# Designing a minibinder against integrin alpha-8

A tryptophan, large and flat, sits in a loop at our site on integrin alpha-8 from the spider Trichonephila clavata. The rest of the site mixes strands with further loops, and the sequence here may cover just one domain of the protein.

Target sequence: MVLVRKWSSSRGFEFWLLVGAPKAQTEQPGVEQGGAVYRCSIDSPNMCQMIPFDTSGPGQINLRGKKENMDDKSHQWFGATVHSSGENGAIVACAPRYVSYSSNLKRRDPVGTCWVVRGTFQNFQEYAPCRTGKLFSKFFIP

Starting minibinder, 74 residues: MDFELVMEFDFPGKTVSVYLVFPDGTAVKVDYRGFPKEFEKILRMGMELDSPEAVEEFASLVRRVFRKLRRALQ

Predicted starting complex, target first:
Amino acid sequence: MVLVRKWSSSRGFEFWLLVGAPKAQTEQPGVEQGGAVYRCSIDSPNMCQMIPFDTSGPGQINLRGKKENMDDKSHQWFGATVHSSGENGAIVACAPRYVSYSSNLKRRDPVGTCWVVRGTFQNFQEYAPCRTGKLFSKFFIP
Amino acid sequence: MDFELVMEFDFPGKTVSVYLVFPDGTAVKVDYRGFPKEFEKILRMGMELDSPEAVEEFASLVRRVFRKLRRALQ
Repeated sequence: MVLVRKWSSSRGFEFWLLVGAPKAQTEQPGVEQGGAVYRCSIDSPNMCQMIPFDTSGPGQINLRGKKENMDDKSHQWFGATVHSSGENGAIVACAPRYVSYSSNLKRRDPVGTCWVVRGTFQNFQEYAPCRTGKLFSKFFIP
Repeated sequence: MDFELVMEFDFPGKTVSVYLVFPDGTAVKVDYRGFPKEFEKILRMGMELDSPEAVEEFASLVRRVFRKLRRALQ
């Protein structure tokens, strides 16, 4: 997924290319080719930087005294979807093949997940509404 | 001048969409077919981006296509 975004800076406006690379290897521990999103200057070559939406390995849970993975981020295709809501708006990137495990770890749920950042690339928030489907719905009823 | 140009590449689906996004948030899809070979190359390269160097080479191709498309739509 590729987007061009207008970006405000202290020197005026810059245009940046958002490049989703869903097969990219990252520095996430225990994750094989989880995918990444890069921002690249539209005007300057060799100015691509990975956006650190998620830098962590698999989630962990203690089940019967053993540490177990709560999800699988390998080959999740993070960056297959990238969306921008315009200048200084939100950037959303998704991993459609992200897997969450059920609470007893017996079921693999290919639910996908998304990450959101605004403006300054400093505040990243995961949005995974299907990861805790039935339980999640009960918590968000006003 | 009052719009953003957005190119959206669907690598598995082998499609390219071009949108004009206006300040009020309205997005208009443009059926532009002027660069079929360049779009095909972008779609192929985008499926193989596994390193920062590959991303930079890909970005160079996209920069050239973006500039040509921007001129064509003005």

Every structure and binding effect below is computed, and none is measured. The model cannot place the starting design on the target with confidence. Each step mutates the binder and compares it with the parent sequence, meaning the best design so far.

## Step 1: Met47→Gln and Asp50→Glu

Our model suggests that Met47→Gln with Asp50→Glu enhances recognition of the target. Gln47, in the binder's first helix, only grazes target Lys23, while Glu50, in a loop, makes a backbone-to-backbone hydrogen bond with target Gln25. With no reliable earlier pose to compare, I can't divide the credit. Both mutations carry forward.

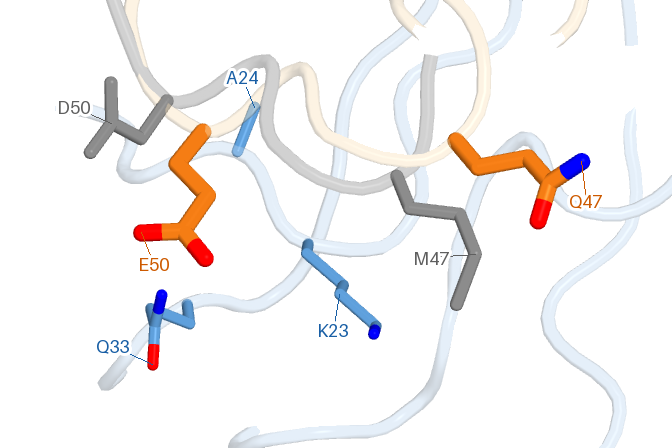
Met47→Gln and Asp50→Glu near target Lys23, Ala24 and Gln33, with old side chains gray, new ones orange and target residues blue. The close-ups each come from a single predicted structure, whose polar contacts are dashed; some don't hold up in repeat predictions, and the text doesn't count them.

## Step 2: Met1→Asp and Phe66→Lys

Met1→Asp with Phe66→Lys likely makes a far looser binder than the parent sequence. Binder Met1 has no stable contact to lose, but Phe66, in the second helix, rests against target Val4, Phe15 and Ile42. The variant no longer docks convincingly. A charge on that greasy patch is my main suspect, though it isn't tested alone. Neither mutation stays.

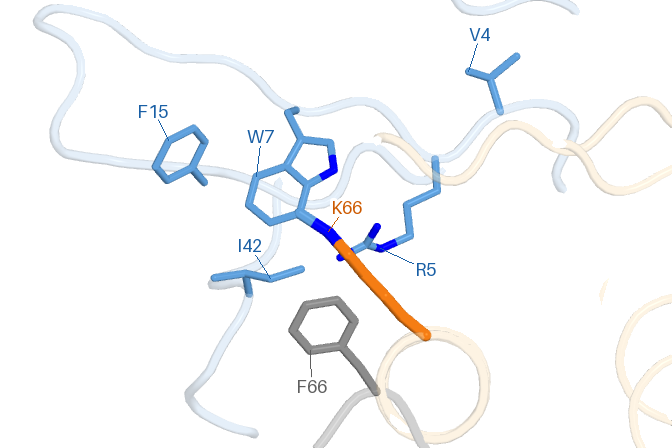
Phe66→Lys with target Val4, Phe15 and Ile42.

## Step 3: Ser17→Lys

In a word, the prediction for Ser17→Lys is "better". Neither side chain at this position in the binder's second strand makes lasting contact with the target. Binder Arg67 gains a hydrogen bond to the backbone of target Ile42, but the contacts don't explain how the mutation brings that about. Lys17 joins the parent sequence.

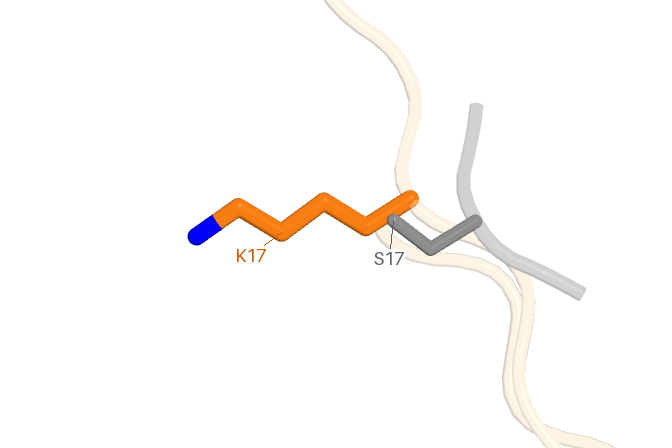
Ser17→Lys, with no target residue close enough to draw.

## Step 4: Met7→Trp and Glu56→Gln

With Met7→Trp and Glu56→Gln, predicted binding worsens. In the binder's first strand, Met7 brushes target Met1, Val2 and Leu3, and the larger Trp7 only skims Val2, Leu3 and Val4. In the second helix, Glu56 touches target Asn46 and Cys48 and hydrogen-bonds to the Asn46 backbone, whereas Gln56 merely rests against Asn46. Either change could be responsible, and both are dropped.

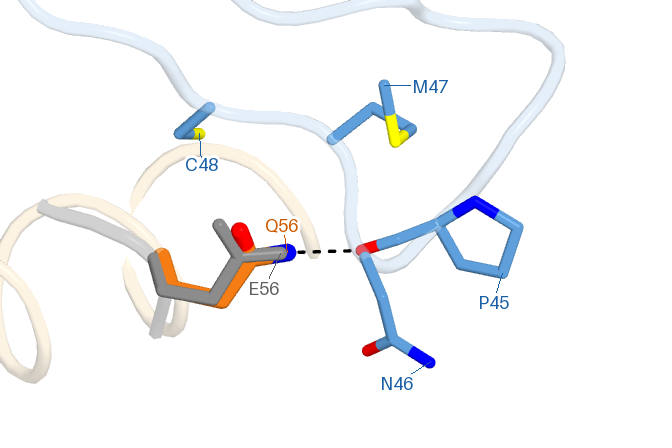
Glu56→Gln beside target Pro45, Asn46, Met47 and Cys48.

## Step 5: Pro52→Leu, Glu56→Asn and Ser60→Asn

The variant with Pro52→Leu, Glu56→Asn and Ser60→Asn is predicted to be a stronger binder than the parent sequence. All three lie in the second helix. Pro52 just reaches target Tyr38, while Leu52 settles against Tyr38 and Cys48. Asn56 keeps its predecessor's neighbors but hydrogen-bonds to the backbone of target Met47 and Cys48 instead of Asn46. Where Ser60 holds nothing, Asn60 touches target Pro45 and hydrogen-bonds to Asn46, including its backbone.

Asparagine's short amide can both donate and accept hydrogen bonds, which plausibly suits this exposed backbone. Elsewhere, binder Met7 now contacts and pairs backbones with target Val4, and binder Val6 meets target Arg5, although binder Leu49 leaves target Ala21. The three mutations go forward together and share the credit.

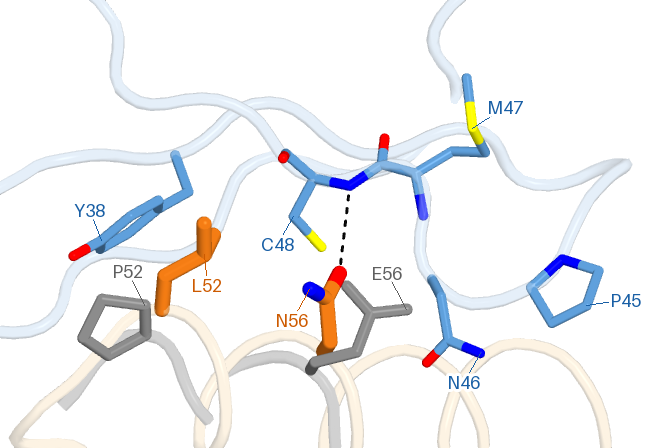
Pro52→Leu and Glu56→Asn with target Tyr38, Asn46, Met47 and Cys48.

## Step 6: Glu50→Tyr

On this prediction, Glu50→Tyr would leave binding about the same. The loop keeps its backbone hydrogen bond to target Gln25, which needs no particular side chain. The ring adds contact with target Lys23, and binder Leu49 returns to target Ala21, without a clear benefit. Glu50 stays.

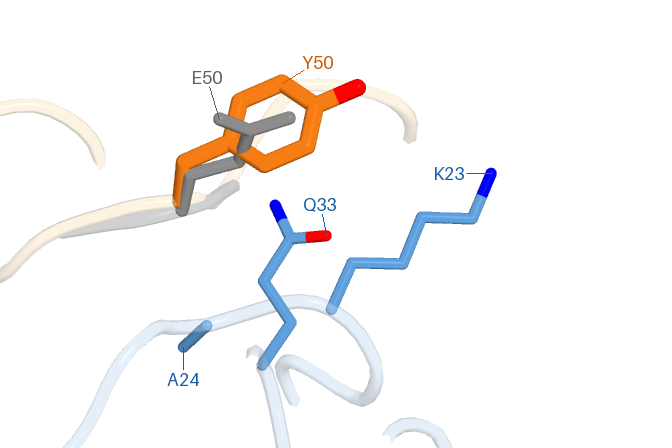
Glu50→Tyr near target Lys23, Ala24 and Gln33.

## Step 7: Phe66→Tyr

Our model suggests that Phe66→Tyr has little effect on recognition of the target. Both rings lie against target Val4 and Ile42, and binder Leu49 again picks up target Ala21. Unlike the lysine in step 2, tyrosine preserves the aromatic surface, which probably explains why it is tolerated. We keep Phe66.

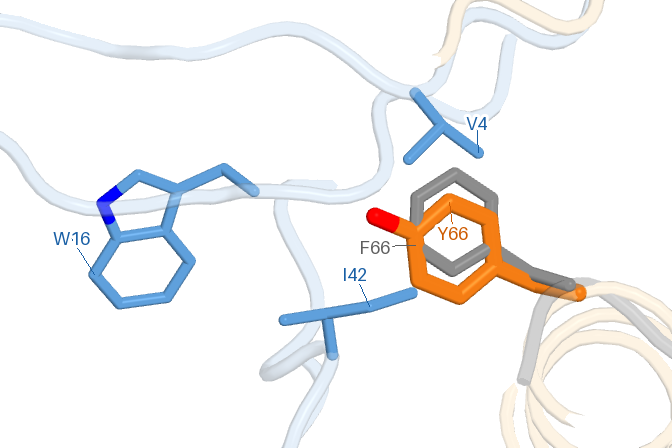
Phe66→Tyr with target Val4, Trp16 and Ile42.

## Step 8: Met7→Tyr

Met7→Tyr likely makes the binder looser than the parent sequence. Met7 contacts target Val4 and hydrogen-bonds with its backbone, but Tyr7 only grazes target Met1, Val2 and Leu3. Binder Glu8 loses target Leu3, and binder Phe11 and Phe9 lose, respectively, their contact and backbone bond with target Val2. I infer that a rigid ring fits these paired strands less well than flexible methionine. Met7 remains.

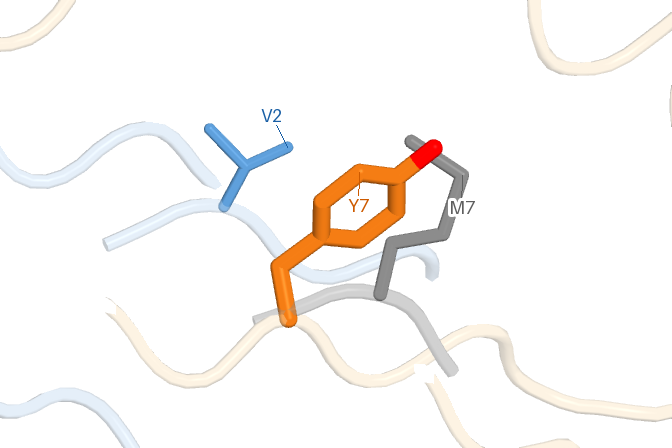
Met7→Tyr near target Val2, with the old binder laid onto the new pose.

## Step 9: Glu4→Leu and Ala59→Ser

Summed up in a word, Glu4→Leu with Ala59→Ser is predicted to be "worse". Glu4, in the first strand, lies along target Arg5 and Lys6, forming a salt bridge with Arg5 and a hydrogen bond to the Lys6 backbone. Leucine's side chain can do neither and meets target Phe15 instead. Position 59, in the second helix, touches target Cys40 either way.

Binder Leu49 regains target Ala21, but binder Val6 and Met7 lose their hold on target Arg5 and Val4. I suspect the leucine, without being able to clear the serine. Both are discarded.

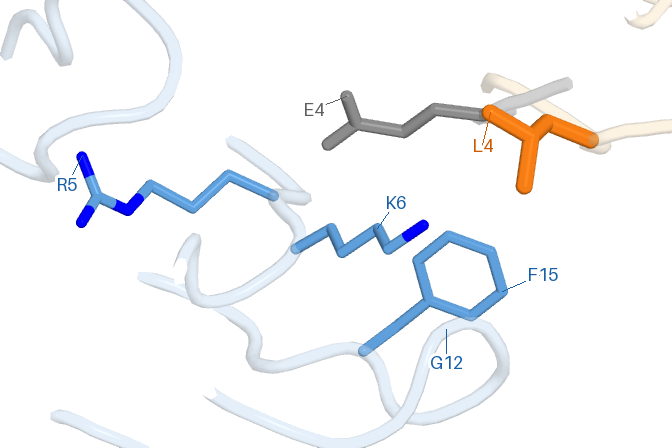
Glu4→Leu with target Arg5, Lys6 and Phe15.

## Step 10: Phe11→Pro

For Phe11→Pro, computed binding improves. Phe11, in the loop after the first strand, leans on target Met1 and Val2, while Pro11 only brushes Met1. Less contact doesn't explain a gain, though proline's restricted backbone might help shape the loop. Pro11 enters the parent sequence.

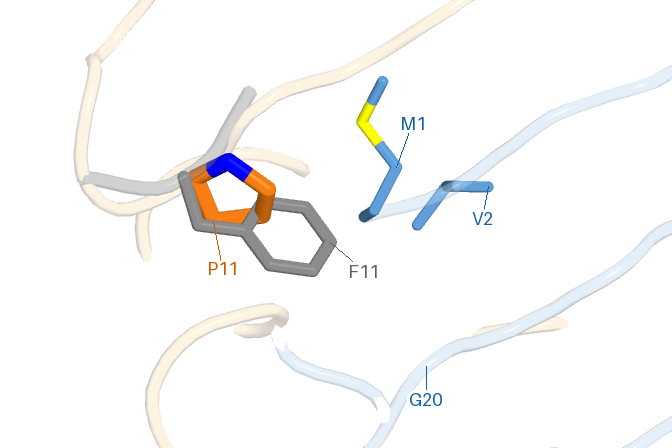
Phe11→Pro near target Met1, Val2 and Gly20.

## Step 11: Glu4→Phe and Arg67→Thr

Set against the parent sequence, the variant with Glu4→Phe and Arg67→Thr is a much weaker binder in the model. Phe4 rests against target Arg5, giving up glutamate's salt bridge, its bond to the target Lys6 backbone and its contacts with Lys6 and Phe15. In the second helix, Arg67 lightly touches target Ile42 and Asp43, while the shorter Thr67 holds nothing. Binder Leu49 regains target Ala21, but losses at both mutated positions may outweigh that. Neither mutation is kept.

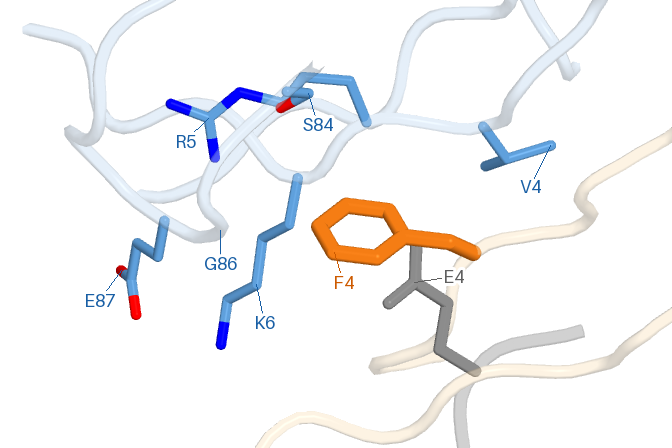
Glu4→Phe near target Val4, Arg5 and Lys6, with the old binder laid onto the new pose.

## Step 12: Glu4→Asp, Thr26→Arg and Ala27→Ile

On this prediction, Glu4→Asp, Thr26→Arg and Ala27→Ile would together make little difference to binding. Positions 26 and 27, in the third strand, have no lasting target contact before or after. Asp4 retains only the contact with target Lys6, so glutamate's salt bridge and hydrogen bond look dispensable in this combination. Perhaps an acid beside these basic target residues is enough. The parent sequence is unchanged.

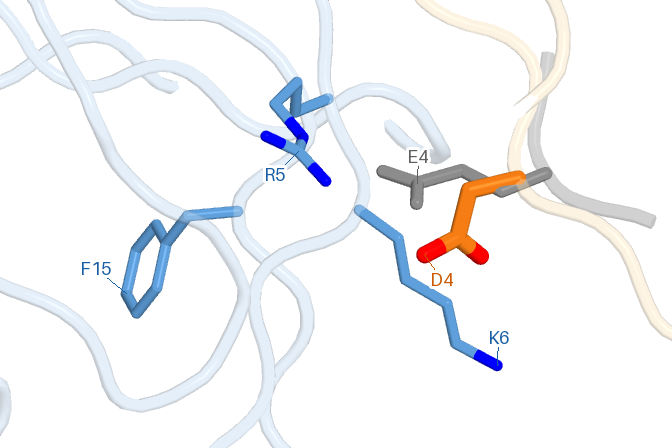
Glu4→Asp with target Arg5, Lys6 and Phe15.

## Step 13: Pro12→Tyr

Our model suggests that Pro12→Tyr enhances recognition of the target. Pro12 has no steady partner, but tyrosine reaches from the same loop to target Pro22, Lys23 and Trp77, the tryptophan I began with. Proline and tryptophan rings and lysine's carbon chain all make good surfaces for an aromatic group, which likely accounts for the gain. Binder Asp10 also meets target Met1, and binder Leu49 meets target Ala21. Tyr12 carries forward.

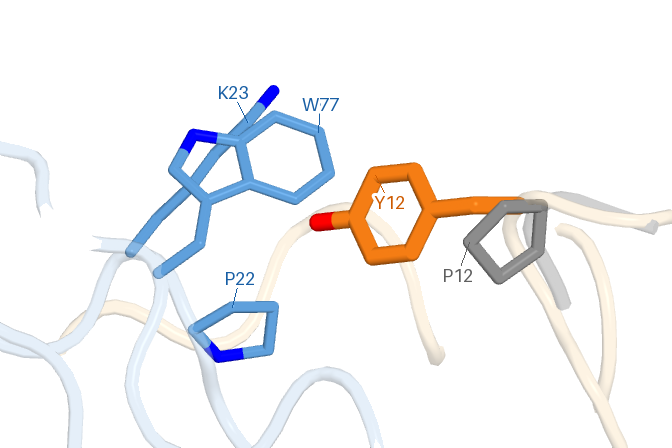
Pro12→Tyr with target Pro22, Lys23 and Trp77.

## Step 14: Glu8→Met and Leu49→Ala

Glu8→Met with Leu49→Ala likely makes a far looser binder than the parent sequence. Strand position 8 touches target Leu3 either way. In the loop, Leu49 sits against target Ala21, whereas little Ala49 only skims Ala21, Lys23 and Ala24.

Binder Glu50 gains contact with target Lys23 and a hydrogen bond to target Gln33. However, binder Glu4 loses its salt bridge, and binder Val6 and Asp10 leave target Arg5 and Met1. Removing leucine's bulk may shift the binder, though Met8 could contribute. Both are dropped.

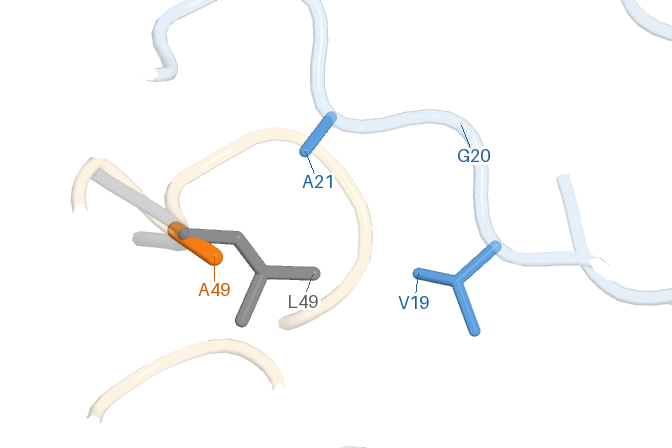
Leu49→Ala beside target Val19, Gly20 and Ala21.

## Step 15: Glu4→Trp, Asp10→Gln and Asn56→Leu

My short summary of the prediction for Glu4→Trp, Asp10→Gln and Asn56→Leu is "much worse". Trp4 lies against target Lys6 and Phe15 without glutamate's salt bridge or hydrogen bond. Position 10 touches target Met1 as before. Leu56 still meets target Asn46 and Cys48, but its side chain cannot bond to the backbone of target Met47 and Cys48.

Binder Asn60 also loses its hold on target Pro45 and Asn46, while binder Arg63 gains a bond to the target Ser41 backbone. Stripping polar groups from two regions probably explains the drop. None of these mutations stays.

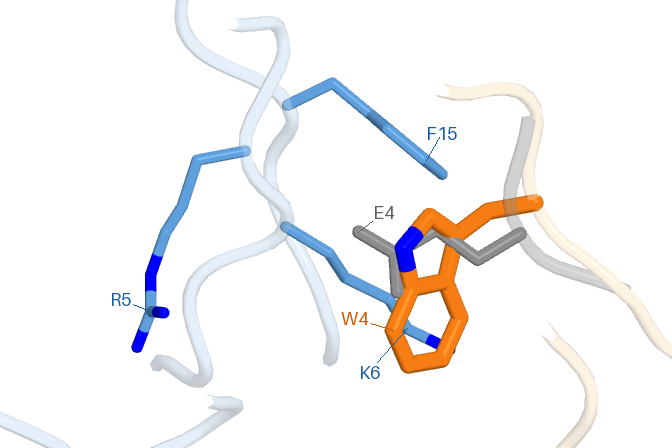
Glu4→Trp with target Arg5, Lys6 and Phe15.

## Step 16: Val6→Glu and Phe9→Leu

With Val6→Glu and Phe9→Leu, both in the first strand, modelled binding worsens. Val6 rests against target Arg5, but Glu6 only grazes Leu3, Val4 and Arg5, forming no salt bridge. Phe9 contacts target Val2 and pairs with its backbone, while Leu9 just brushes Met1 and Val2.

Binder Pro11 reaches target Trp77, and binder Arg63 bonds to the target Ser41 backbone. Meanwhile binder Glu4 loses its bond to target Lys6, and binder Asp10 and Tyr12 leave target Met1 and Pro22. Valine and phenylalanine both favor strands, so either replacement might loosen the pairing. We keep the parent sequence.

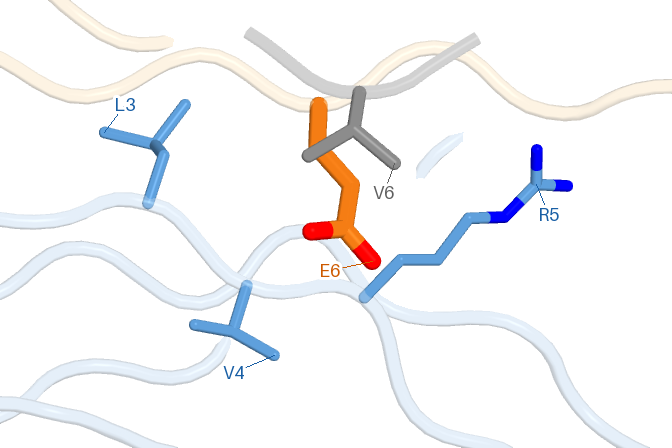
Val6→Glu near target Leu3, Val4 and Arg5, with the old binder laid onto the new pose.

## Step 17: Phe58→Trp

The Phe58→Trp variant is expected to be a weaker binder than the parent sequence. Both rings reach from the second helix to target Val2 and Val19, but with tryptophan present, binder Phe9 no longer rests against Val2. The larger ring may crowd a space that is already filled. Phe58 stays.

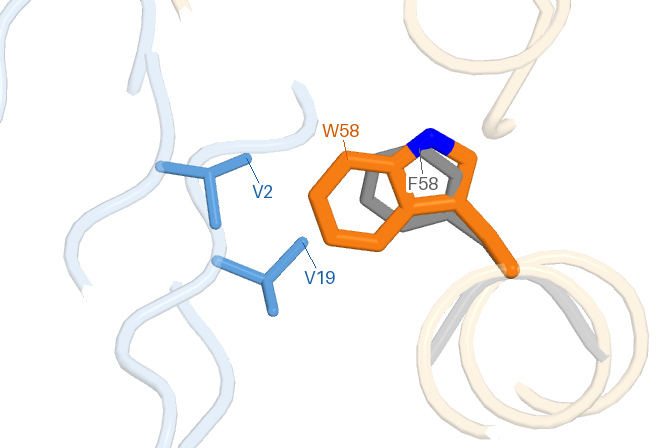
Phe58→Trp with target Val2 and Val19.

## Step 18: Met7→Phe and Leu49→Lys

On this prediction, Met7→Phe with Leu49→Lys would make binding much weaker. Like Tyr7 earlier, Phe7 gives up the contact and backbone bond with target Val4 and only skims Met1, Val2 and Leu3. Lys49 loses leucine's contact with target Ala21 and finds no replacement.

Binder Glu50 gains target Lys23, and binder Arg63 bonds to the backbone of target Ser41 and Ser44. Yet binder Glu4 loses its bond to target Lys6, and binder Val6 and Glu8 leave target Arg5 and Leu3. Both mutations may unsettle the fit, and neither is kept.

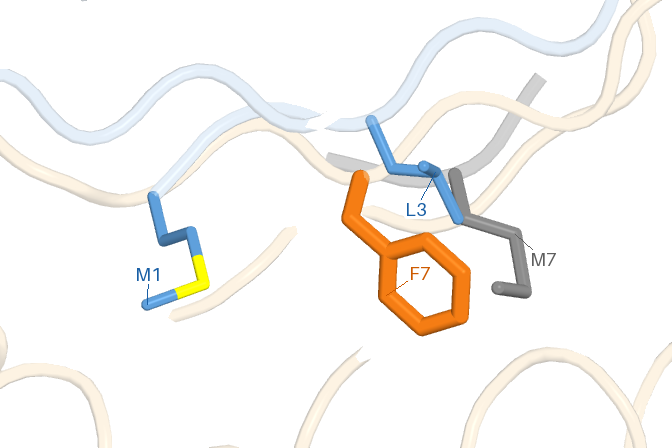
Met7→Phe near target Met1 and Leu3, with the old binder laid onto the new pose.

## What this target wants from a binder

The best design comes from step 13 and carries Phe11→Pro, Pro12→Tyr, Ser17→Lys, Met47→Gln, Asp50→Glu, Pro52→Leu, Glu56→Asn and Ser60→Asn. Its predicted binding is far better than the start's, and its interface is modelled with confidence.

Final sequence: MDFELVMEFDPYGKTVKVYLVFPDGTAVKVDYRGFPKEFEKILRMGQELESLEAVNEFANLVRRVFRKLRRALQ

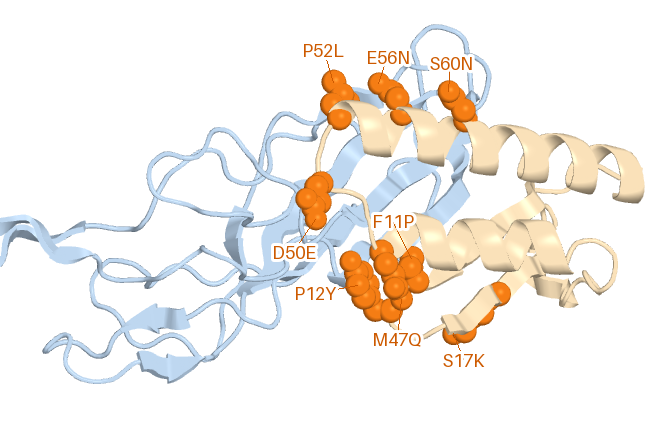
The whole final complex, with the target pale blue, the binder pale orange and side chains that differ from the start as orange spheres.

The predictions favor a binder strand that pairs with the target's first strand, with binder Met7 and Phe9 bonding to the backbone of target Val4 and Val2. They prefer flexible methionine at binder position 7, an acid at 4 near target Arg5 and Lys6, and the original Val6 and Phe9 together. In the binder's loops, they favor Pro11, the Tyr12 ring against target Pro22, Lys23 and Trp77, and Leu49 by target Ala21. Position 50 binds through its backbone and accepts glutamate or tyrosine.

Along the binder's second helix, the model favors hydrophobic side chains that fit their space: Leu52 and Val55 by target Tyr38 and Cys48, Phe58 by target Val2 and Val19, Ala59 by target Cys40, Val62 by target Leu17, and phenylalanine or tyrosine at 66 by target Val4 and Ile42. Binder Asn56 and Asn60 supply hydrogen bonds along target Asn46 to Cys48. Binder Arg63 and Arg67 meet the loop around target Asp43, and binder Arg70 lies against target Phe15. Several of these positions are never varied, so their support is structural only.

The clearest things to avoid, on these predictions, are tyrosine at binder position 7 and tryptophan at 58, each tested alone. Evidence from combined mutations also argues against other rings at 7, hydrophobic residues at 4, alanine or lysine at 49, glutamine or leucine at 56, and lysine at 66.